# Designing a minibinder against an Antrihabitans primase/polymerase protein

Our target is a DNA primase/polymerase bifunctional N-terminal domain-containing protein from Antrihabitans, possibly just one domain of it: MGTVTHLPNVGAILAQEYASRGWTVESTAIGLELVASATVCGVELPAGTASRIQQFLRVHMLAGPVLEVPGTGRHVFLASTAKSGSNAVVALRSLGAIVHTAGARIPLPPTYLLTGPVRWAPGSVATHLPPLVAVSAALRTHTPVRRPLVAAS

Our starting point is this 70-residue minibinder: MSKFEIFYEATRRLVEKNPEKSPLFEGMSEEDFEEVVEYWFEDIGNLRAIAESPGWETDEEAEEAFRRLA

Computed backbone of the complex, before any changes:
Amino acid sequence: MGTVTHLPNVGAILAQEYASRGWTVESTAIGLELVASATVCGVELPAGTASRIQQFLRVHMLAGPVLEVPGTGRHVFLASTAKSGSNAVVALRSLGAIVHTAGARIPLPPTYLLTGPVRWAPGSVATHLPPLVAVSAALRTHTPVRRPLVAAS
Amino acid sequence: MSKFEIFYEATRRLVEKNPEKSPLFEGMSEEDFEEVVEYWFEDIGNLRAIAESPGWETDEEAEEAFRRLA
Repeated sequence: MGTVTHLPNVGAILAQEYASRGWTVESTAIGLELVASATVCGVELPAGTASRIQQFLRVHMLAGPVLEVPGTGRHVFLASTAKSGSNAVVALRSLGAIVHTAGARIPLPPTYLLTGPVRWAPGSVATHLPPLVAVSAALRTHTPVRRPLVAAS
Repeated sequence: MSKFEIFYEATRRLVEKNPEKSPLFEGMSEEDFEEVVEYWFEDIGNLRAIAESPGWETDEEAEEAFRRLA
């Protein structure tokens, strides 16, 4: 090795890592973004709900990558839509989730927002994305509001 | 017995014996259920990664939770 030794930057390493997972990733001025597609989407939830959902998915061996977006109080679950689709999206939205579908952009590490770095939540695993229907089922079982009881007060 | 072995066995028992006992499956179509089953067994390394990841509150609580699925 001569005097020219190049260390790849973190952005390039991570972009290649994400691409190897089959994700569509684009560079931005402040980091990297996942571009949601027909096969990969994001489910955005408040942090408290997200923590319960993450534990529920873990117990059922369905845990996947979860992004923590600083300053928003929200987390984004990445999920697969390769085999299932619009019914789970509709169900999630009816339960109050923001669902990022084809064309939506989701910040990935090492993106640095004004509020801080985008990070992977503890316990995130990225070998395979869980099916979207699993995230939908988890949210349904952890929605705390019983609709009829509020109306009957 | 390792956490992975406990988690794998509990998951397998849930799928094979009593799928209707988990709230995960309530209201899930047969096609959606089959998608979840395919995910679980597509790659055993994925199950191991989940079982070994950080974020479990205690080892005893994790083990108890998985035993209840069986």

Let's begin with the site. The target's stretch from Arg58 to Ala63 meets side chains from all four binder helices. Binder helix 2 also runs past target Lys83, Ser84 and His128 to Val133, while the loop before it reaches target Phe56 and Arg140.

Every structure and outcome here is a computed prediction, not a laboratory measurement. Mutations are always in the binder, and each design is made from and compared with the best so far, which I call the reference.

## The face of helix 2

We start with p.Glu35Lys, p.Glu42Lys and p.Ile50Met, which together impair predicted binding. In the reference, Glu35 lies against target Lys83 and hydrogen-bonds to target Ser84, while Ile50 rests on target Met61, Ala63 and Val125. The new lysines might repel the target's lysine, but the complex is too uncertain to single out a cause.

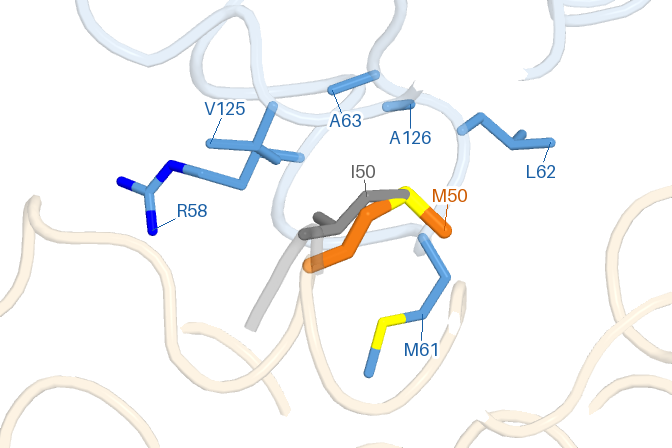
Position 50 in p.Ile50Met, near target Met61, Ala63 and Val125, with the old side chain gray, the new one orange and target residues blue. Here and below, any dashes link polar atoms that lie close in one sampled model; only those that persist from model to model count as bonds in the text.

The sequence containing p.Val36Ala is predicted to bind more loosely. Valine packs against target Leu62, and with alanine no reliable arrangement emerges. Losing two methyl groups plausibly leaves a hydrophobic gap.

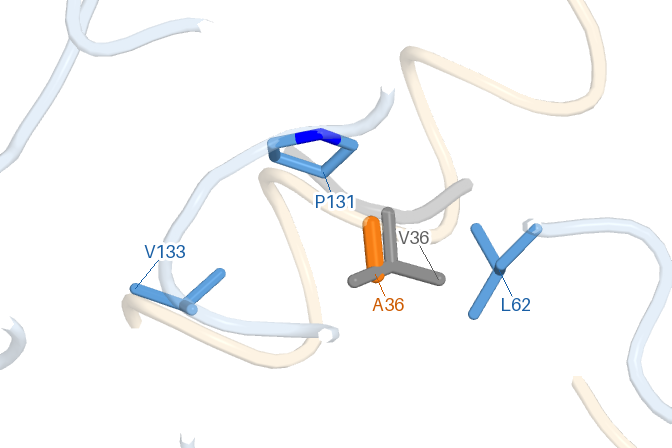
The p.Val36Ala mutation beside target Leu62, Pro131 and Val133.

Next come p.Ser22His, p.Tyr39Val and p.Phe66Arg, and the modelled binder is about as tight as the reference. Val39 keeps target Leu62 and Pro131 but gives up the tyrosine's reach to target His128, Leu129 and Pro130. Neither His22 nor Arg66 makes steady contact. The binder shifts, bringing Pro23 onto target Phe56, which may compensate.

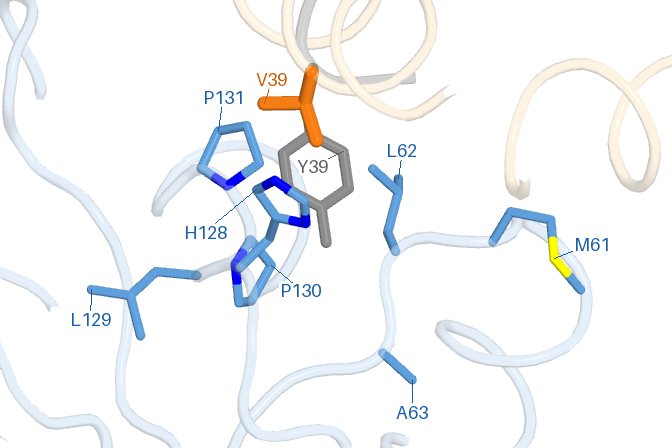
The p.Tyr39Val mutation with target Leu62 and His128 to Pro131.

## The loop around position 24

The predicted affinity with p.Leu24Tyr roughly equals the reference's. Both side chains touch target Phe56, but tyrosine trades target His60 and Leu62 for Ala137 and Ala138. A backbone hydrogen bond to target Arg140 appears at position 24 and disappears at Glu26, so the exchanges seem to cancel.

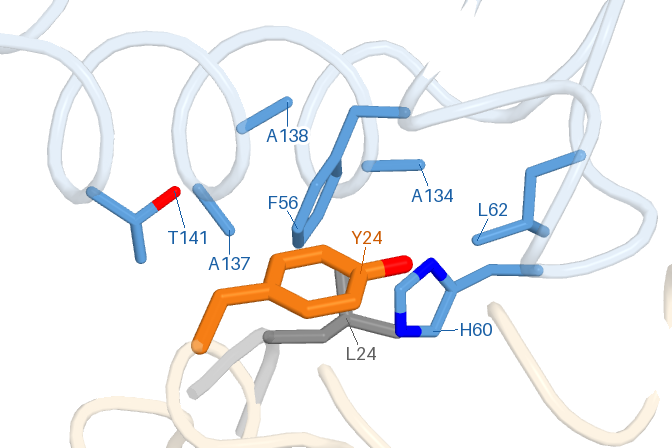
The p.Leu24Tyr mutation among target Phe56, His60, Ala137 and Ala138.

Against the reference, the design with p.Leu24Asp, p.Glu35Gln and p.Gly55Thr roughly ties on computed affinity. Asp24 swaps leucine's packing for a salt bridge to target Arg140. Gln35 loses the bond to target Ser84 but reaches target Val133, and Thr55 has no steady partner. As the binder moves, it gains a backbone bond from Lys21 to target His60 and loses the one from Glu26.

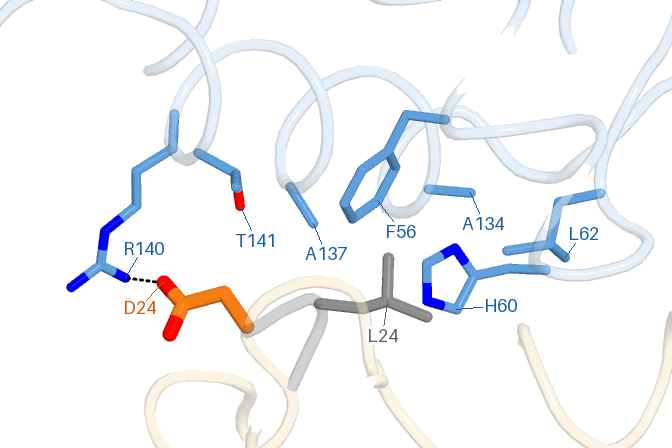
The p.Leu24Asp mutation near target Phe56, His60 and Arg140.

## The middle of helix 2

Now look at p.Val37Ile, which hardly moves predicted binding. Neither side chain steadily touches the target. A salt bridge appears between Glu42 and target Lys83, without evident benefit.

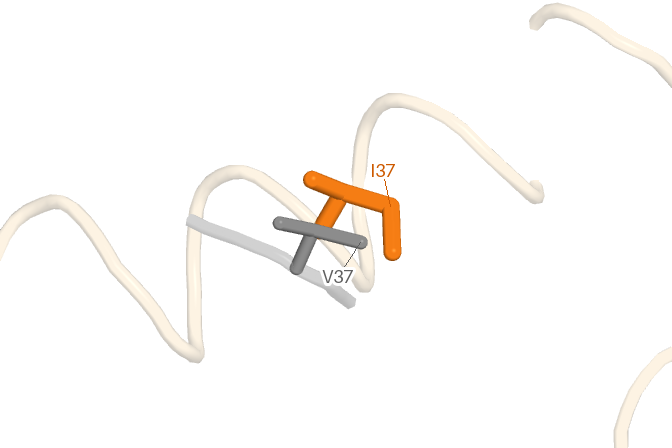
The p.Val37Ile mutation, with no target residue close enough to draw.

With p.Val36Phe, the sequence is expected to bind more loosely. The model cannot place this binder with confidence, and the ring may be too bulky for valine's spot against target Leu62. Since alanine also falls short, I infer that size matters in both directions.

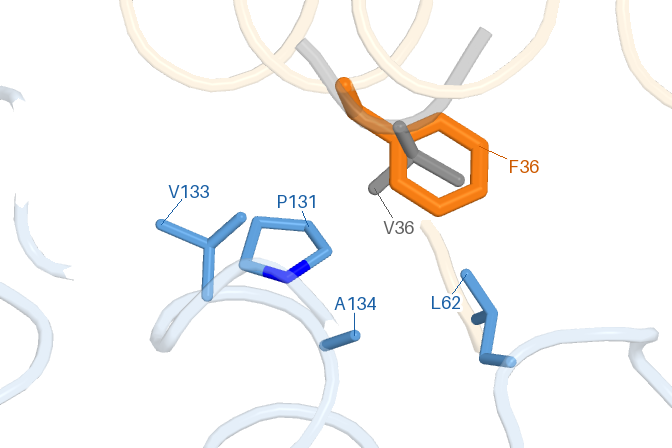
The p.Val36Phe mutation beside target Leu62, Pro131, Val133 and Ala134.

We turn to p.Tyr39Gly, which gives a looser predicted binder. Tyrosine spans target Leu62 and His128 to Pro131, and with glycine the docking is uncertain. The design with valine here holds level, so the trouble may be losing the side chain entirely, or glycine's tendency to destabilize helices.

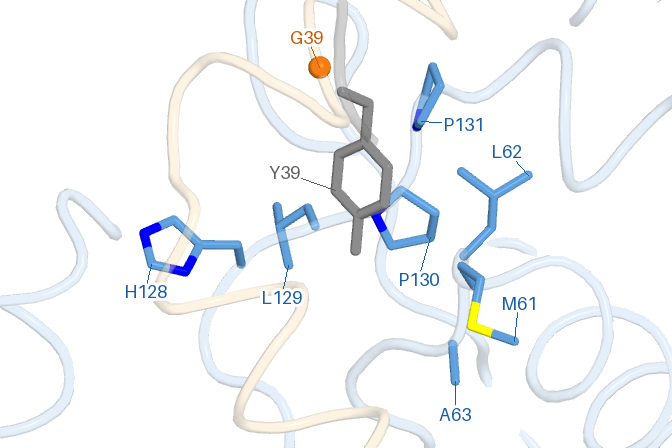
The p.Tyr39Gly mutation facing target Leu62 and His128 to Pro131.

With p.Phe7Leu, p.Val36Asn and p.Leu69Val, computed affinity trails the reference by a wide margin. The original residues cover target Met61, Leu62 and Val59, respectively. Shrinking two and making the other polar could erode that hydrophobic contact, though there is no dependable structure to check.

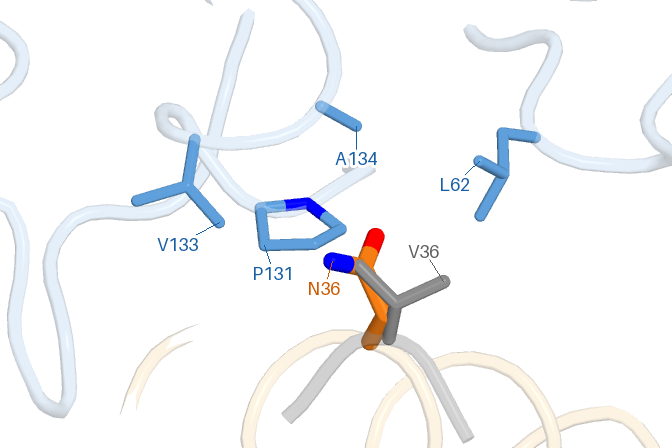
The p.Val36Asn mutation near target Leu62, Pro131 and Val133.

The design with p.Glu26Asp, p.Val37Ala and p.Trp40Tyr loses on predicted affinity. In the reference, Glu26 makes its backbone bond to target Arg140, and Trp40 packs on target Met61 and Leu62 while bonding to the backbone of target His60 and Met61. The new complex is unsettled, and we cannot separate the three effects.

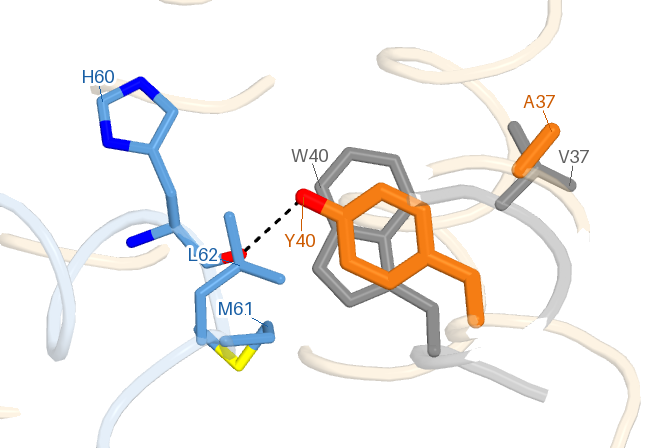
The p.Trp40Tyr and p.Val37Ala mutations, with target His60, Met61 and Leu62.

## Position 35 and the edges of the site

Consider p.Gly27Thr, p.Met28Lys and p.Glu35Ile, which sharply impair modelled binding. Gly27 and Met28 only graze the target, while isoleucine cannot make Glu35's hydrogen bond to target Ser84. Gln35 also lacks that bond in a design that ties, so its absence is probably not the whole story. With no trustworthy placement, the cause stays open.

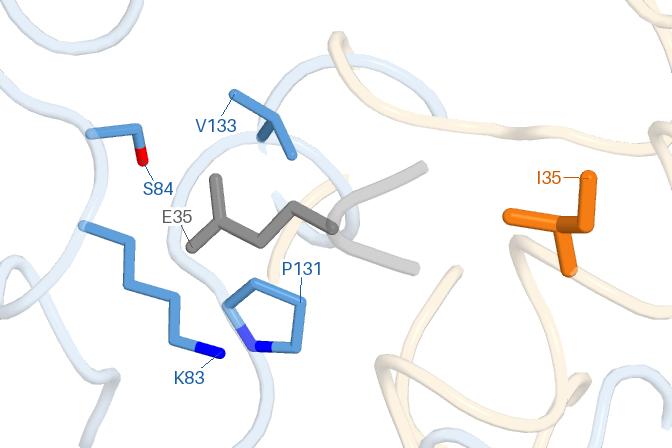
The p.Glu35Ile mutation laid onto the earlier design's pose, near target Lys83, Ser84 and Pro131.

The sequence containing p.Ser53Gly is predicted to bind about as tightly as the reference. Serine's hydrogen bond to target Arg58 goes, but Gly55's backbone picks up that arginine. Pro23 gains target Phe56, while Trp40 stops packing on target Met61. The hydroxyl appears replaceable.

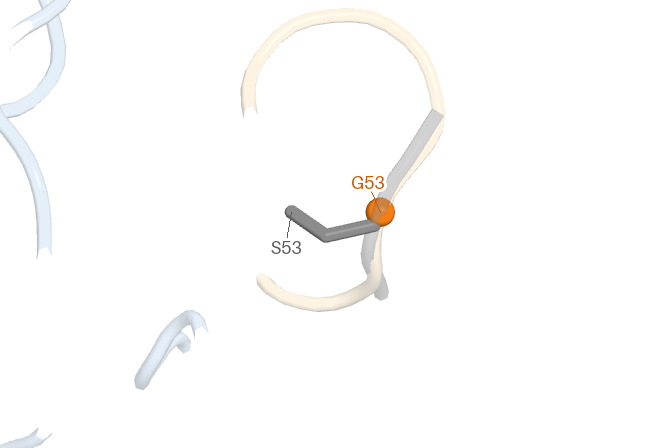
The p.Ser53Gly mutation, with the old binder laid onto the new pose and no target residue close enough to draw.

Next are p.Asp32Tyr, p.Leu47Glu and p.Ser53Lys, giving a binder modelled to be about as tight as the reference. Tyr32 keeps target Val133, reaches target Asn87 and bonds to the backbone of target Ala88. Meanwhile Glu47 leaves target Met61, and Lys53 lacks the bond to target Arg58. The binder shifts and sheds contacts at Glu35, Tyr39 and Trp40, perhaps offsetting any gain.

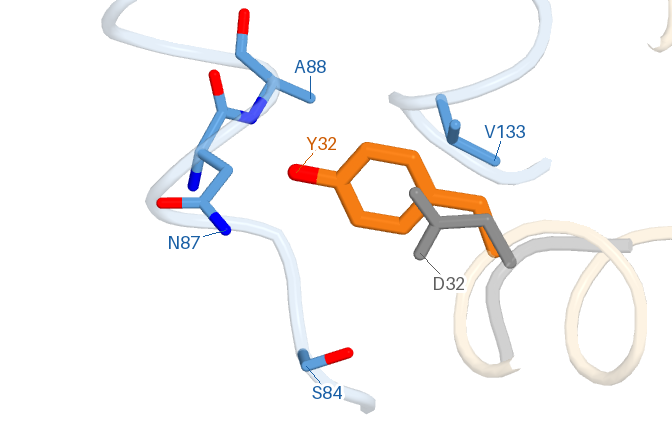
The p.Asp32Tyr mutation near target Asn87, Ala88 and Val133.

The expected affinity with p.Leu24Val, p.Glu35Asp and p.Asn46Lys about equals the reference's. Val24 keeps leucine's partners and adds target Ala137, Asp35 preserves glutamate's contacts, and Lys46 leans on target Met61. A shift brings Pro23 onto target Phe56 but takes Val36 off target Leu62, so that particular contact is not indispensable.

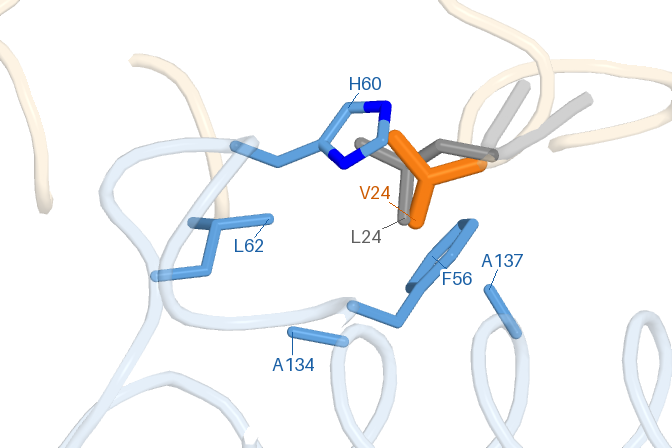
The p.Leu24Val mutation among target Phe56, His60, Leu62 and Ala137.

The design with p.Glu35Leu, p.Val36Leu and p.Tyr39Met loses heavily on predicted affinity. These positions form a continuous strip against target Lys83, Pro131 and Leu62, and no convincing complex survives the change. Hydrophobic side chains alone apparently do not ensure a fit.

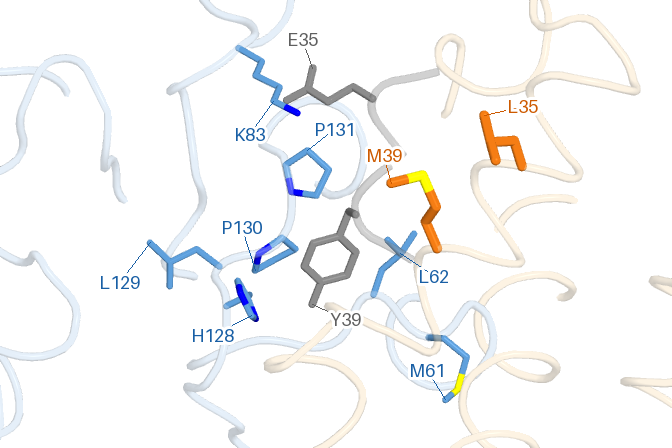
The p.Tyr39Met and p.Glu35Leu mutations laid onto the earlier design's pose, near target Leu62, Lys83 and Pro131.

Now take p.Gly27Ser, p.Glu35Asp and p.Phe66Leu, which leave computed binding about where it is. Asp35 again keeps glutamate's contacts, and Ser27 and Leu66 have no steady partners. The binder moves, with Leu24 reaching target Ala137 and Asp32 bonding to target Ser84. Our reference is still the starting sequence.

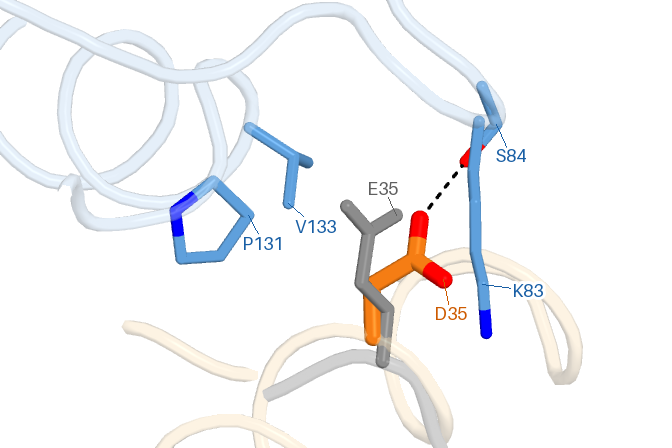
The p.Glu35Asp mutation beside target Lys83, Ser84 and Pro131.

## Helices 2 and 3 and the nearby loop

The sequence containing p.Asp32Trp, p.Trp40Tyr and p.Asp43His is predicted to bind far more tightly, and becomes the reference. Where aspartate touches only target Val133, Trp32 also covers target Ala88, Ala91, Ser136 and Ala137 and hydrogen-bonds to target Asn87. Those small side chains plausibly leave room for a broad ring.

His43 turns a glancing contact with target His128 into packing and a hydrogen bond. Tyr40 retains tryptophan's packing and its bond to the backbone of target His60. The binder shifts, moving Leu24 from target Leu62 to Ala137 and Ala138. No mutation earns the credit alone, and Tyr40 also appears in an earlier losing design.

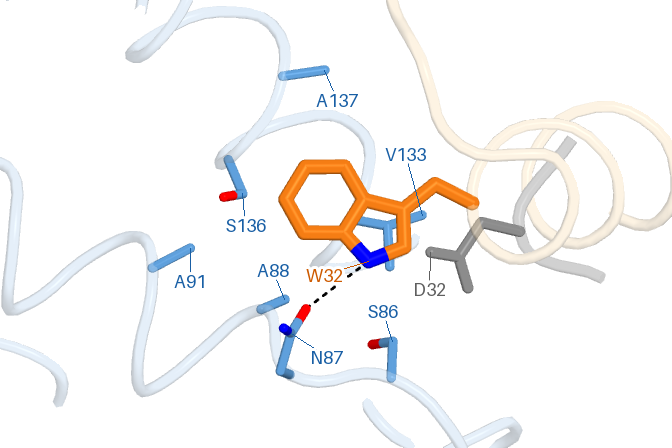
The p.Asp32Trp mutation among target Asn87, Ala88, Ala91, Val133 and Ser136.

On that background we evaluate p.Ala49Leu, which gives a much tighter predicted binder and is carried forward as the reference. Alanine only brushes target Met61, whereas leucine packs against it, probably burying more of its hydrophobic side chain. Ser53 gains a bond to the backbone of target Val59, and Pro23 lets go of target His60. Here a single mutation accounts for the gain.

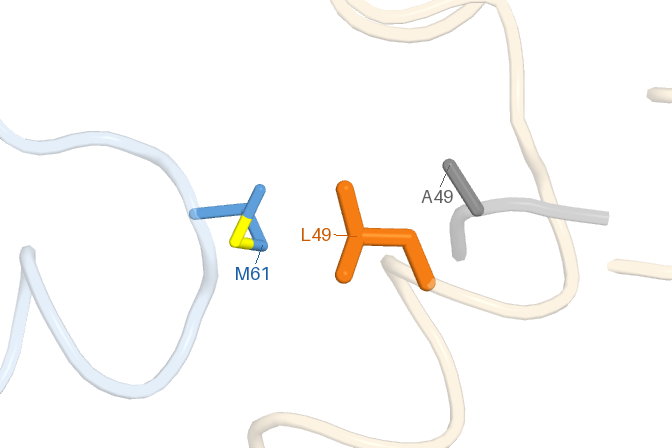
The p.Ala49Leu mutation beside target Met61.

With p.Lys21Pro, p.Phe25Arg and p.Ile50Arg, predicted affinity falls far behind the reference. Lys21 and Phe25 only skim target His60, and Ile50 now only skims target Met61, so these contacts do not explain the result. The binding geometry becomes uncertain, possibly because proline and the new charges disturb the binder's own fold.

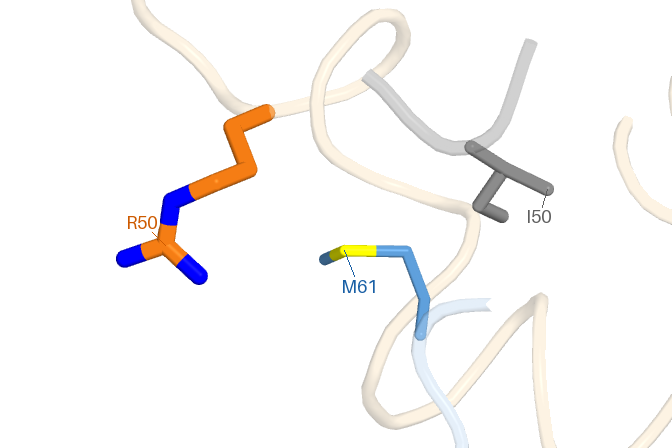
The p.Ile50Arg mutation laid onto the earlier design's pose, near target Met61.

## The whole interface

The best design carries p.Asp32Trp, p.Trp40Tyr, p.Asp43His and p.Ala49Leu. Its interface is confidently modelled, and its predicted binding is far stronger than the start's.

Here is its sequence: MSKFEIFYEATRRLVEKNPEKSPLFEGMSEEWFEEVVEYYFEHIGNLRLIAESPGWETDEEAEEAFRRLA

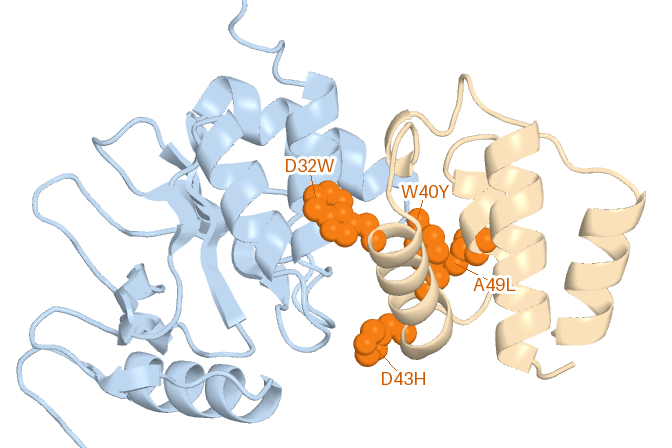
The whole final complex, with the target pale blue, the binder pale orange and side chains that differ from the start as orange spheres.

So what does this target want? The predictions favor hydrophobic cover for target Met61 and Leu62, supplied by binder Val36, Tyr39, Tyr40, Ile44 and Leu49. The clearest single gain is leucine at 49. They also favor, as a set, tryptophan at 32 by target Asn87 and Val133, tyrosine at 40, and histidine at 43 against target His128.

Position 36 does best with valine, and 39 appears to need a side chain that reaches target Leu62 and Pro131. Position 35 accepts glutamate, aspartate or glutamine near target Lys83, which also forms salt bridges with binder Glu38 and Glu42. Position 24 tolerates varied chemistry.

The predictions argue against alanine or phenylalanine at 36 and glycine at 39. More tentatively, since these appear only in combinations, they discourage lysine or hydrophobic residues at 35, and proline at 21 together with arginines at 25 and 50.